Design review of a nanobody against Caldisphaera lipoate-protein ligase

The starting design is a 125-residue nanobody, modelled with its CDR2 lying along a strand of lipoate-protein ligase from Caldisphaera and reaching across to a neighbouring helix. All structures and all effects of sequence changes described here are computed, not measured.

Target sequence: MGICELKAKKGLIRVSSQQDKGKIKSISITGDFMVFPEDVIWEMEKGLIGIDVDEKNIREMVKKYLSNAKLMGSSIDDFVEVIICSLRGE

Starting design: EVQLVESGGGLVQPGGSLRLSCAASGVTSEYGKMGWFRQAPGKGREFVATHSGNDRMVRTNYADSVKGRFTISRDNAGNSVYLQMNSLRAEDTAVYYCLFQEEDEEDDEDGPVYWGQGTQVTVSS

A model of the two together, with the target as the first chain:
């Protein structure tokens, strides 16, 4: 289980995740970042469960959910980086 | 040469608090992994907490047995790590060891680990 916190231009992105057999088992994305509509973060968390832990897959999924969202003070890259950080176990 | 000096151990009653400090000298990177392991009498050395990362992104890990009670933090220079221990229990009694592990650009998990001499924490009424 890994916890990473990223200081975005505005706000903090905190990710706690677990993986099992190279796939995301659970993930929680919290913090004081601003994303609209807010529901997209919940949808992204659910959509990431079961995905192979690899940067290309994670980046594609994050782009899928966040491309039509309004991100204020953070970027898609910020979310990708902190998600990958939380999944590095060893 | 890397040297680690722990301090802050002592005797405390259950429910009490202590703050451990570890100062590193001789380090070449202010962003290497630092953290704490502990060893109770008759037991092996047990993971407690680690802190790594930089000003922008920080990774922390805690043993399940200390989550919510212990907080690891690091000074701005990255040379010292702290362990704030709250709600202490008898089972937290142990020698607490500081560690430092240099991060390699290619494989930071395989870097050498340096240990301090330890500081005794005793939780007893």
């Amino acid at each position: 289980m890994g916890i990473c916190e990223l200081k975005a231009k505005k706000g903090l992105i905190r990710v706690s995740s677990q993986q099992d057999k190279g796939k995301i088992k659970s993930i929680s994305i919290t913090g004081d970042f601003m994303v609209f509509p807010e529901d997209v973060i919940w949808e992204m968390e659910k959509g990431l469960i079961g995905i192979d832990v690899d940067e290309k897959n994670i980046r594609e999924m994050v782009k899928k959910y966040l491309s039509n969202a309004k991100l204020m003070g953070s970027s898609i890259d910020d979310f990708v980086e902190v998600i990958i950080c939380s999944l590095r176990g060893e | 040469e890397v040297q680690l000096v722990e301090s802050g151990g002592g005797l405390v009653q259950p429910g009490g608090s202590l703050r451990l400090s570890c100062a590193a000298s001789g380090v070449t990177s202010e962003y290497g992994k630092m953290g704490w392991f502990r060893q109770a009498p008759g037991k092996g050395r047990e993971f407690v907490a680690t802190h790594s990362g930089n000003d922008r992104m920080v990774r922390t890990n805690y043993a399940d047995s200390v989550k919510g009670r212990f907080t690891i933090s690091r000074d701005n220079a990255g040379n010292s790590v702290y362990l704030q221990m709250n709600s202490l229990r008898a089972e937290d009694t142990a020698v607490y060891y500081c560690l430092f592990q240099e991060e390699d650009e290619e494989d930071d998990e395989d870097g050498p680990v340096y240990w301090g001499q330890g500081t005794q924490v005793t939780v007893s009424s």

Residues are numbered sequentially along each chain, not by an antibody scheme. Binder Arg56, Val58 and Thr60 form backbone hydrogen bonds with target Lys7, Glu5 and Ile3, respectively, as paired strands do. Binder Arg56 also rests against target Leu6 and forms salt bridges with Asp78 and Glu81 on the target helix. Binder Met57 sits among target Leu6, Val82 and Cys85. Binder Arg59 lies against target Cys4, Cys85 and Arg88 and hydrogen bonds to the helix backbone, while framework Lys67 touches target Met1.

For S52A, the predicted outcome is a gain of affinity over the starting design. This CDR2 position has no lasting contact with the target as either serine or alanine. Elsewhere, framework Phe47 and Asn61 settle against target Glu90, while binder Arg59 loses its hydrogen bond to the backbone of target Arg88 and sits near that residue's positive charge. Removing the hydroxyl may help indirectly, by changing how the loop sits. This variant becomes the parent sequence.

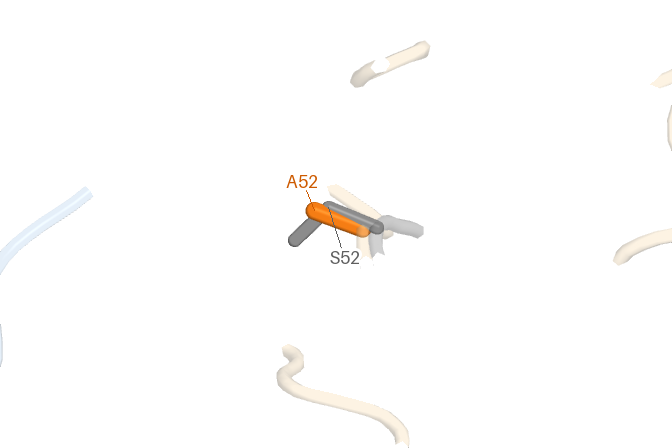
S52A, with the old side chain in gray and the new in orange; target residues, blue in close-ups, are too distant to appear here. Each close-up shows one of several predicted models, with close polar atoms joined by dashes; only those that persist from model to model count as bonds in the text.

Scoring D110G suggests poorer binding than the parent sequence. Neither residue at this CDR3 position holds a steady contact with the target. Binder Lys33 gains a salt bridge to target Glu90, and binder Phe47 loses its contact there. The contacts do not clearly explain the result, though removing a negative charge near target Arg88 or loosening the loop could contribute. Asp110 stays.

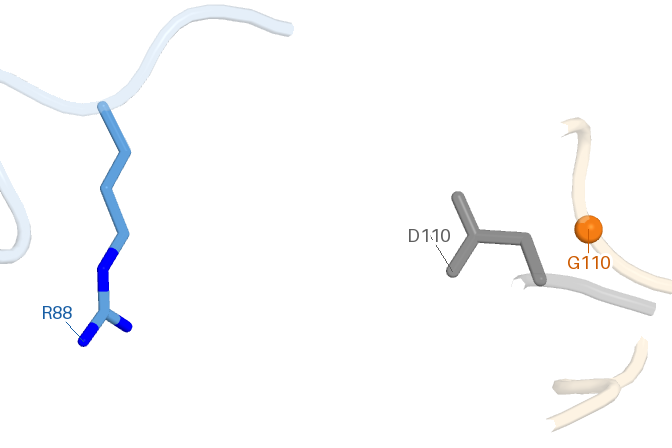
D110G, shown with target Arg88.

The M57R variant's affinity is estimated to be far lower than that of the parent sequence. Methionine fits against target Leu6, Val82 and Cys85, whereas the arginine variant cannot be placed reliably on the target. A likely reason is that this largely nonpolar patch suits a flexible, uncharged side chain and offers little compensation for burying a charge. The replacement is dropped.

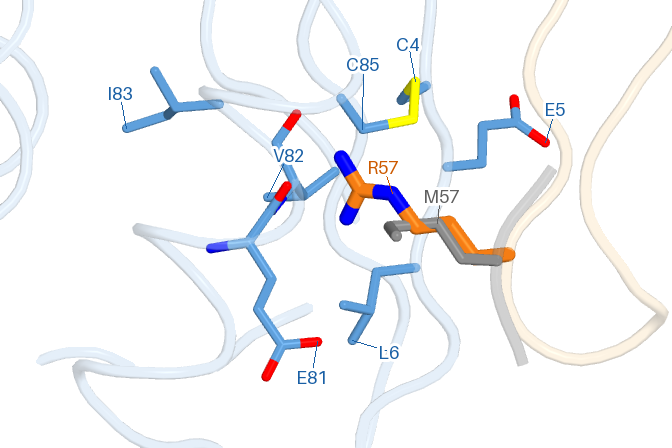
M57R laid onto the parent's pose, among target residues including Leu6, Glu81, Val82 and Cys85.

When you put V58I into the binder, predicted affinity rises. Isoleucine keeps valine's backbone pairing with target Glu5 and adds no contact of its own. The gains appear nearby: binder Met57 reaches target Glu81, and binder Asn61 meets target Gly89 and hydrogen bonds to its backbone. Both side chains are beta-branched and suit a strand, and the larger may seat this segment better. The parent sequence now carries S52A+V58I.

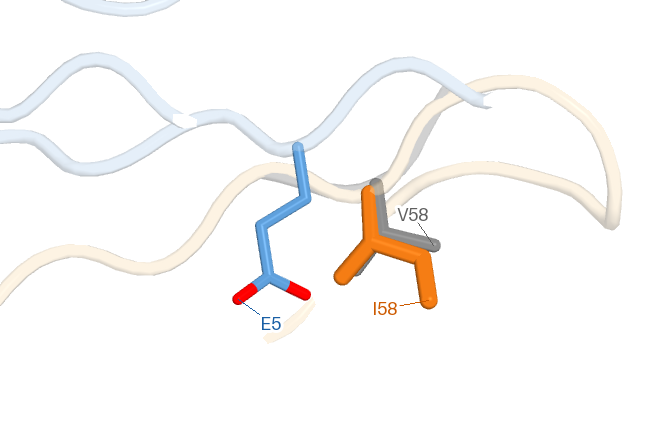
V58I, shown with target Glu5.

Following R56W, the complex is predicted to be much less stable. Tryptophan still leans on target Leu6 and pairs with the backbone of target Lys7, but the salt bridges to target Asp78 and Glu81 disappear, as does binder Met57's contact with Glu81. A large aromatic surface apparently cannot substitute for a positive charge beside these acids. The parent sequence is unchanged.

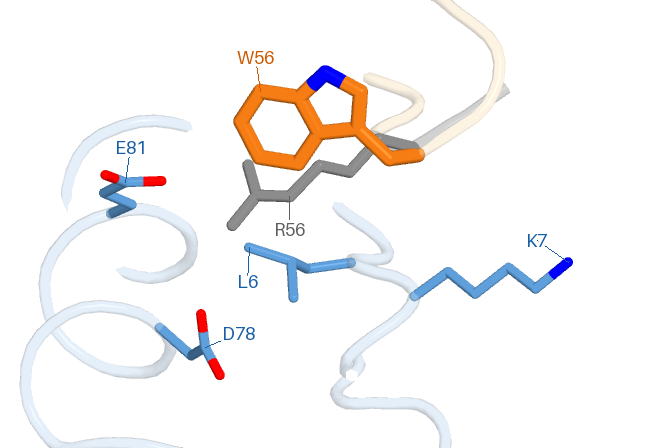
R56W, shown with target Leu6, Lys7, Asp78 and Glu81.

After M57H, the binder is expected to hold the target far more loosely than the parent sequence does. Methionine contacts target Leu6, Glu81, Val82 and Cys85, but with histidine no dependable binding arrangement emerges. A rigid, polar ring is probably a poor match for the space between the target's strand and helix. Met57 is retained.

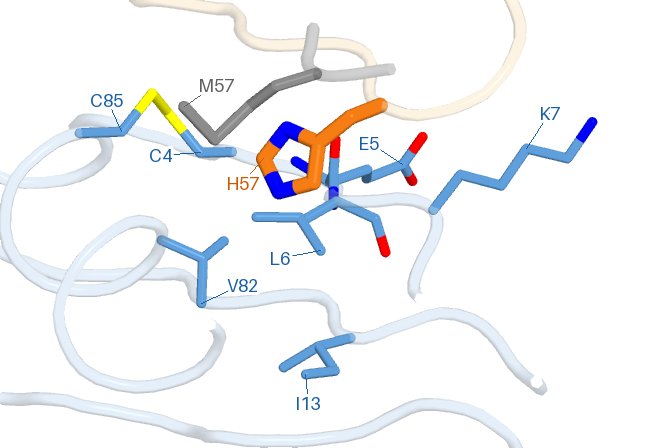
M57H laid onto the parent's pose, among target residues including Cys4, Leu6, Val82 and Cys85.

For R56G, the predicted outcome is a large loss of affinity. Glycine preserves the backbone bond to target Lys7 but gives up the contact with target Leu6 and the salt bridges to Asp78 and Glu81. Binder Asn61 also parts from target Gly89. Taken with the tryptophan result, this suggests that strand pairing here needs the support of arginine's side chain, which is kept.

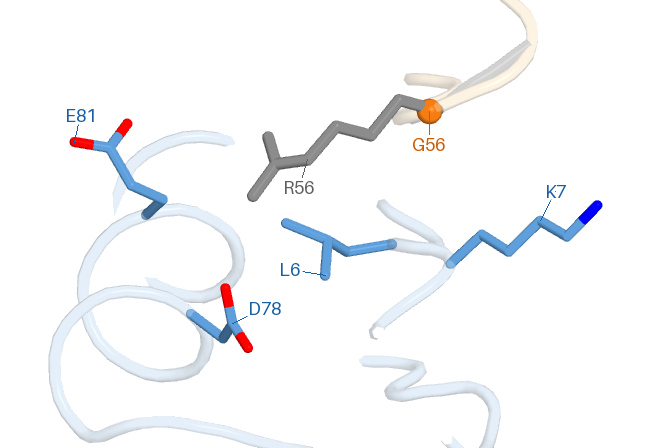
R56G, shown with target Leu6, Lys7, Asp78 and Glu81.

Scoring M57H+D108E suggests much poorer binding. In the parent sequence, Met57 nestles between the target's strand and helix, while Asp108 in CDR3 has no steady partner. The variant's placement is too uncertain to assign contacts. Since M57H alone behaves similarly, it is probably enough to account for the loss, and little can be learned about D108E. The pair is not adopted.

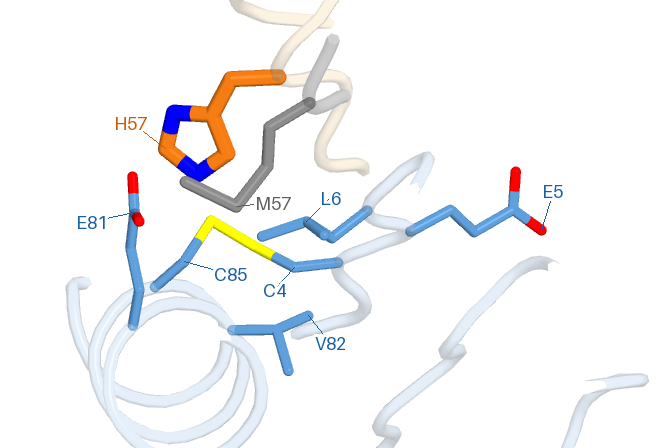
M57H from the M57H+D108E variant, laid onto the parent's pose near target Leu6, Glu81, Val82 and Cys85.

The R59S variant's affinity is estimated to be far below that of the parent sequence. Arginine lies along target Cys4, Cys85 and Arg88 and hydrogen bonds to the backbone of target Gly89, whereas serine only grazes target Ile3, Cys4 and Cys85. Binder Met57 loses target Glu81, binder Asn61 loses target Glu90, and binder Tyr62 loses a backbone pairing with target Met1. Arginine's reach seems to outweigh any repulsion from target Arg88, and it stays.

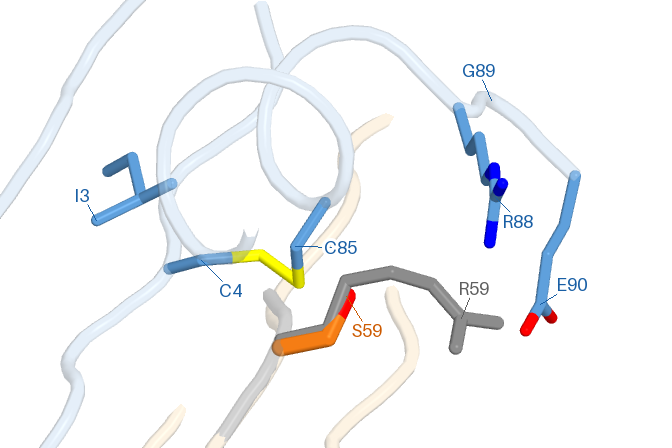
R59S, shown with target Ile3, Cys4, Cys85, Arg88, Gly89 and Glu90.

When you put I58T into the binder, predicted affinity falls. The backbone bond to target Glu5 survives, but binder Arg59 and Asn61 both lose their hold on target Gly89. Threonine is beta-branched like valine and isoleucine, so branching alone seems insufficient. Isoleucine's greater nonpolar bulk may help position its neighbours, and it remains in the parent sequence.

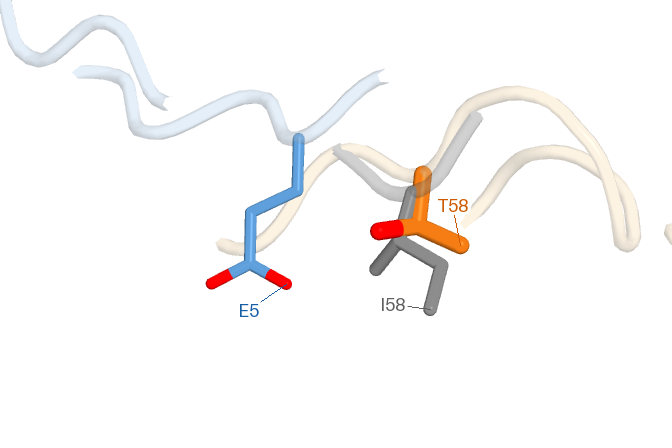
I58T, shown with target Glu5.

Following M57W, the modelled complex is much less stable. Tryptophan keeps methionine's contact with target Leu6 but loses target Glu81, Val82 and Cys85. Binder Arg59 also comes away from target Cys4, Arg88 and Gly89. Hydrophobicity alone appears not to satisfy this site, where the broad ring is probably too bulky to settle against the helix. The replacement is discarded.

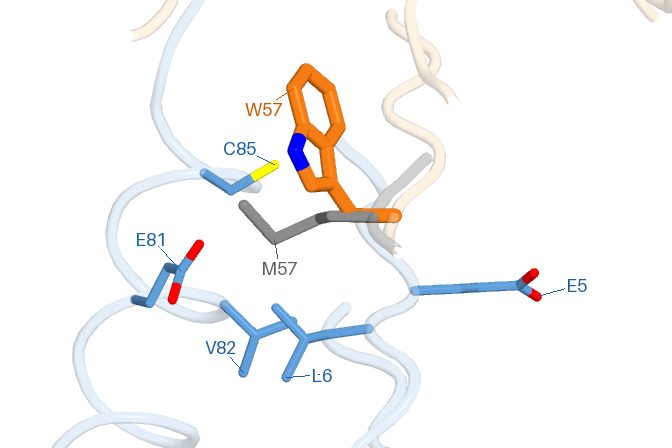
M57W, shown with target Glu5, Leu6, Glu81, Val82 and Cys85.

After G32N+D108E, the binder is predicted to hold the target more tightly than the parent sequence does. Neither position, 32 in CDR1 or 108 in CDR3, makes a steady target contact before or after. However, binder Lys33 gains a hydrogen bond to the backbone of target Glu90, and the backbone of binder Asp104 bonds to target Arg88. Binder Met57 trades target Val82 for Cys4, while binder Arg59 and Asn61 lose their packing against target Cys4 and Gly89, respectively. The benefit may come from repositioned loops, and it cannot be assigned to either replacement alone. The parent sequence becomes G32N+S52A+V58I+D108E.

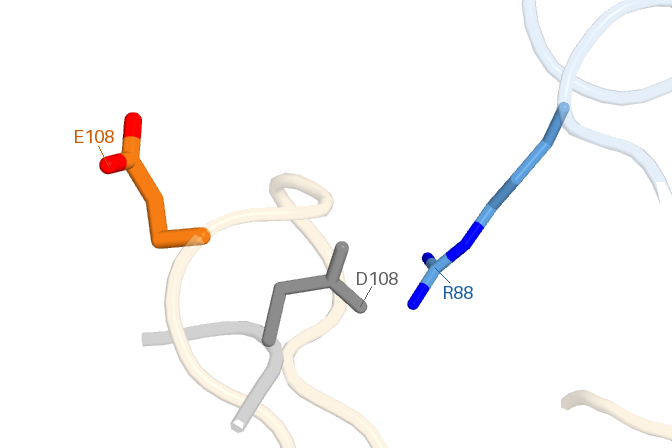
D108E from the G32N+D108E variant, shown with target Arg88.

For R56H, the predicted outcome is a loss of affinity. Histidine keeps the contact with target Leu6 and the pairing with target Lys7, and adds a hydrogen bond to the Lys7 backbone. Binder Met57 shifts from target Cys4 back to Val82, and binder Arg59 regains Cys4. The salt bridges to target Asp78 and Glu81 are gone, however, as expected for a shorter, mostly neutral side chain. The added hydrogen bond may explain why the penalty is milder than with tryptophan or glycine, although the parent differs. Arg56 stays.

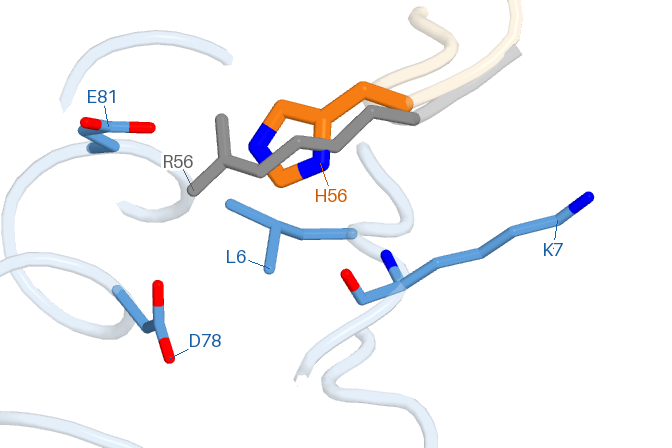
R56H, shown with target Leu6, Lys7, Asp78 and Glu81.

Scoring M57F+R59Q suggests far poorer binding. In the parent sequence, Met57 touches target Cys4, Leu6, Glu81 and Cys85, and Arg59 extends to target Cys85, Arg88 and Gly89. The variant finds no reliable position on the target. A rigid ring at 57 and a shorter, neutral side chain at 59 could each be harmful, but their effects cannot be separated here. Neither is carried forward.

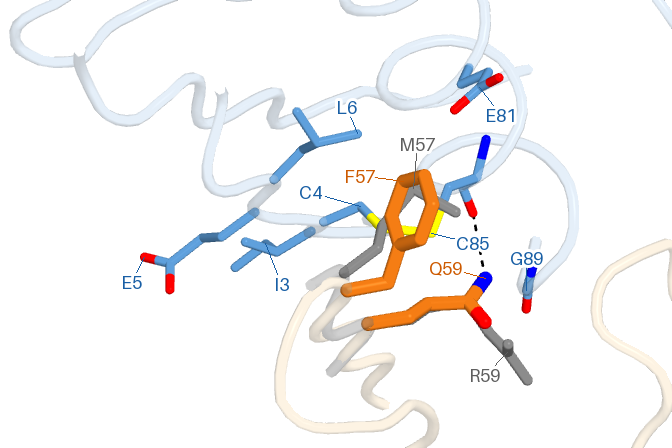
M57F+R59Q laid onto the parent's pose, among target residues including Cys4, Leu6, Glu81, Cys85 and Gly89.

The D104G variant's affinity is estimated to be much lower than that of the parent sequence. Asp104 in CDR3 hydrogen bonds through its backbone to target Arg88, which glycine only brushes. Binder Asp107 also loses its packing and salt bridge with Arg88, while binder Met57 moves from target Cys4 to Val82 and binder Arg59 picks up Cys4. Glycine could in principle make the same backbone bond, so the loss may reflect a more flexible or less acidic loop drifting from Arg88. Asp104 is retained.

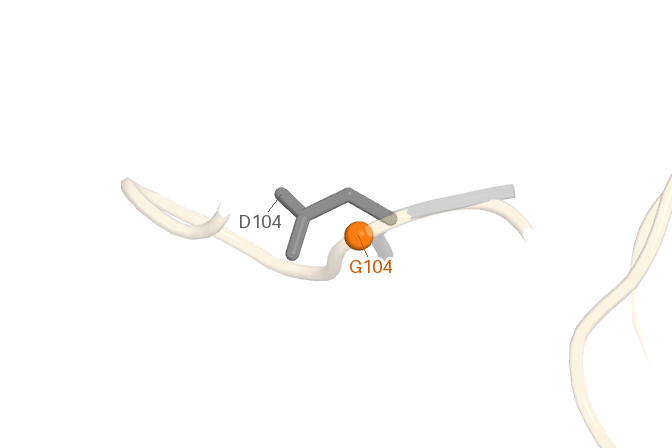
D104G, with no target residue near enough to be drawn.

When you put R59K into the binder, predicted affinity falls sharply. Lysine lies against target Cys4 and Cys85 and hydrogen bonds to the backbone of target Cys85 and Arg88, but lacks arginine's packing against Arg88 and its bond to target Gly89. Binder Lys33 and Phe47 both release target Glu90. Binder Ile58 gains contact with target Glu5, and binder Met57 exchanges target Cys4 for Val82, without making up the difference. Positive charge alone seems inadequate, and arginine's length and flat guanidinium group may help organize the target's terminal loop. The replacement is dropped.

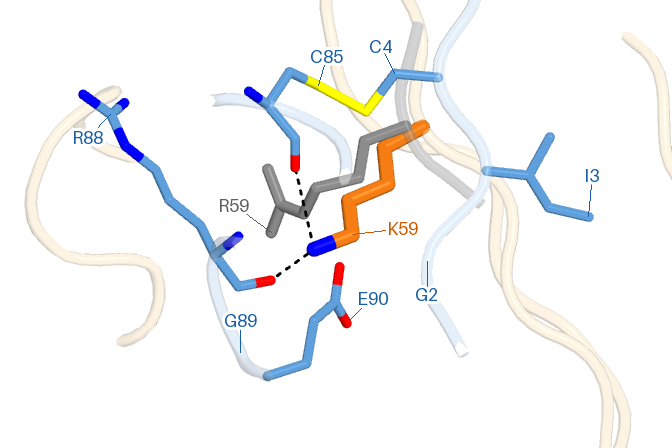
R59K, shown with target residues including Cys4, Cys85, Arg88, Gly89 and Glu90.

The best design overall is G32N+S52A+V58I+D108E. It is predicted to bind far better than the starting design, and its interface is modelled with confidence.

Final design: EVQLVESGGGLVQPGGSLRLSCAASGVTSEYNKMGWFRQAPGKGREFVATHAGNDRMIRTNYADSVKGRFTISRDNAGNSVYLQMNSLRAEDTAVYYCLFQEEDEEDEEDGPVYWGQGTQVTVSS

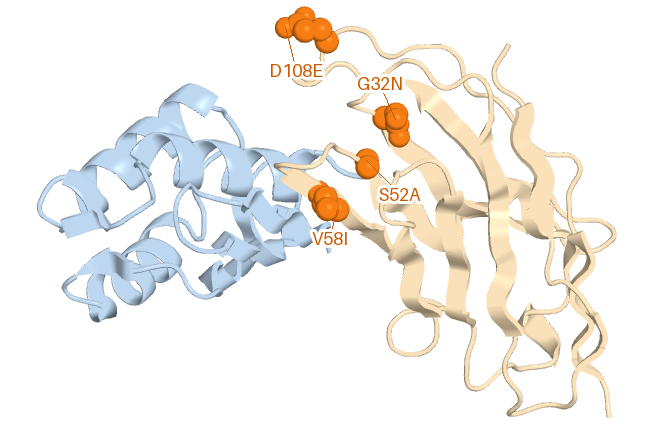
The whole final complex, with the target in pale blue, the binder in pale orange and the side chains of G32N+S52A+V58I+D108E as orange spheres.

The predictions favor a binder whose residues 56 to 60 pair with the target strand from Ile3 to Lys7. Within that segment, they favor arginine at 56 to bridge to target Asp78 and Glu81, slender, nonpolar methionine at 57 between target Leu6 and Cys85, and isoleucine over valine or threonine at 58. At 59 they favor arginine, which reaches the end of the target helix and Gly89.

Around this core, binder Lys33, Phe47 and Asn61 engage the target's Gly89 and Glu90 tail. An acidic CDR3 surrounds target Arg88, with salt bridges from binder Glu103, Asp107 and Asp110 and a backbone bond from Asp104. Binder Ala52 and the Asn32 and Glu108 pair are also favored, apparently for indirect reasons. The predictions argue against removing the charge at 56, placing a charge or a ring at 57, shortening Arg59 even to lysine, and putting glycine at 104 or 110. The computed gains come from modest replacements around the contacting side chains, with Arg56, Met57 and Arg59 left in place.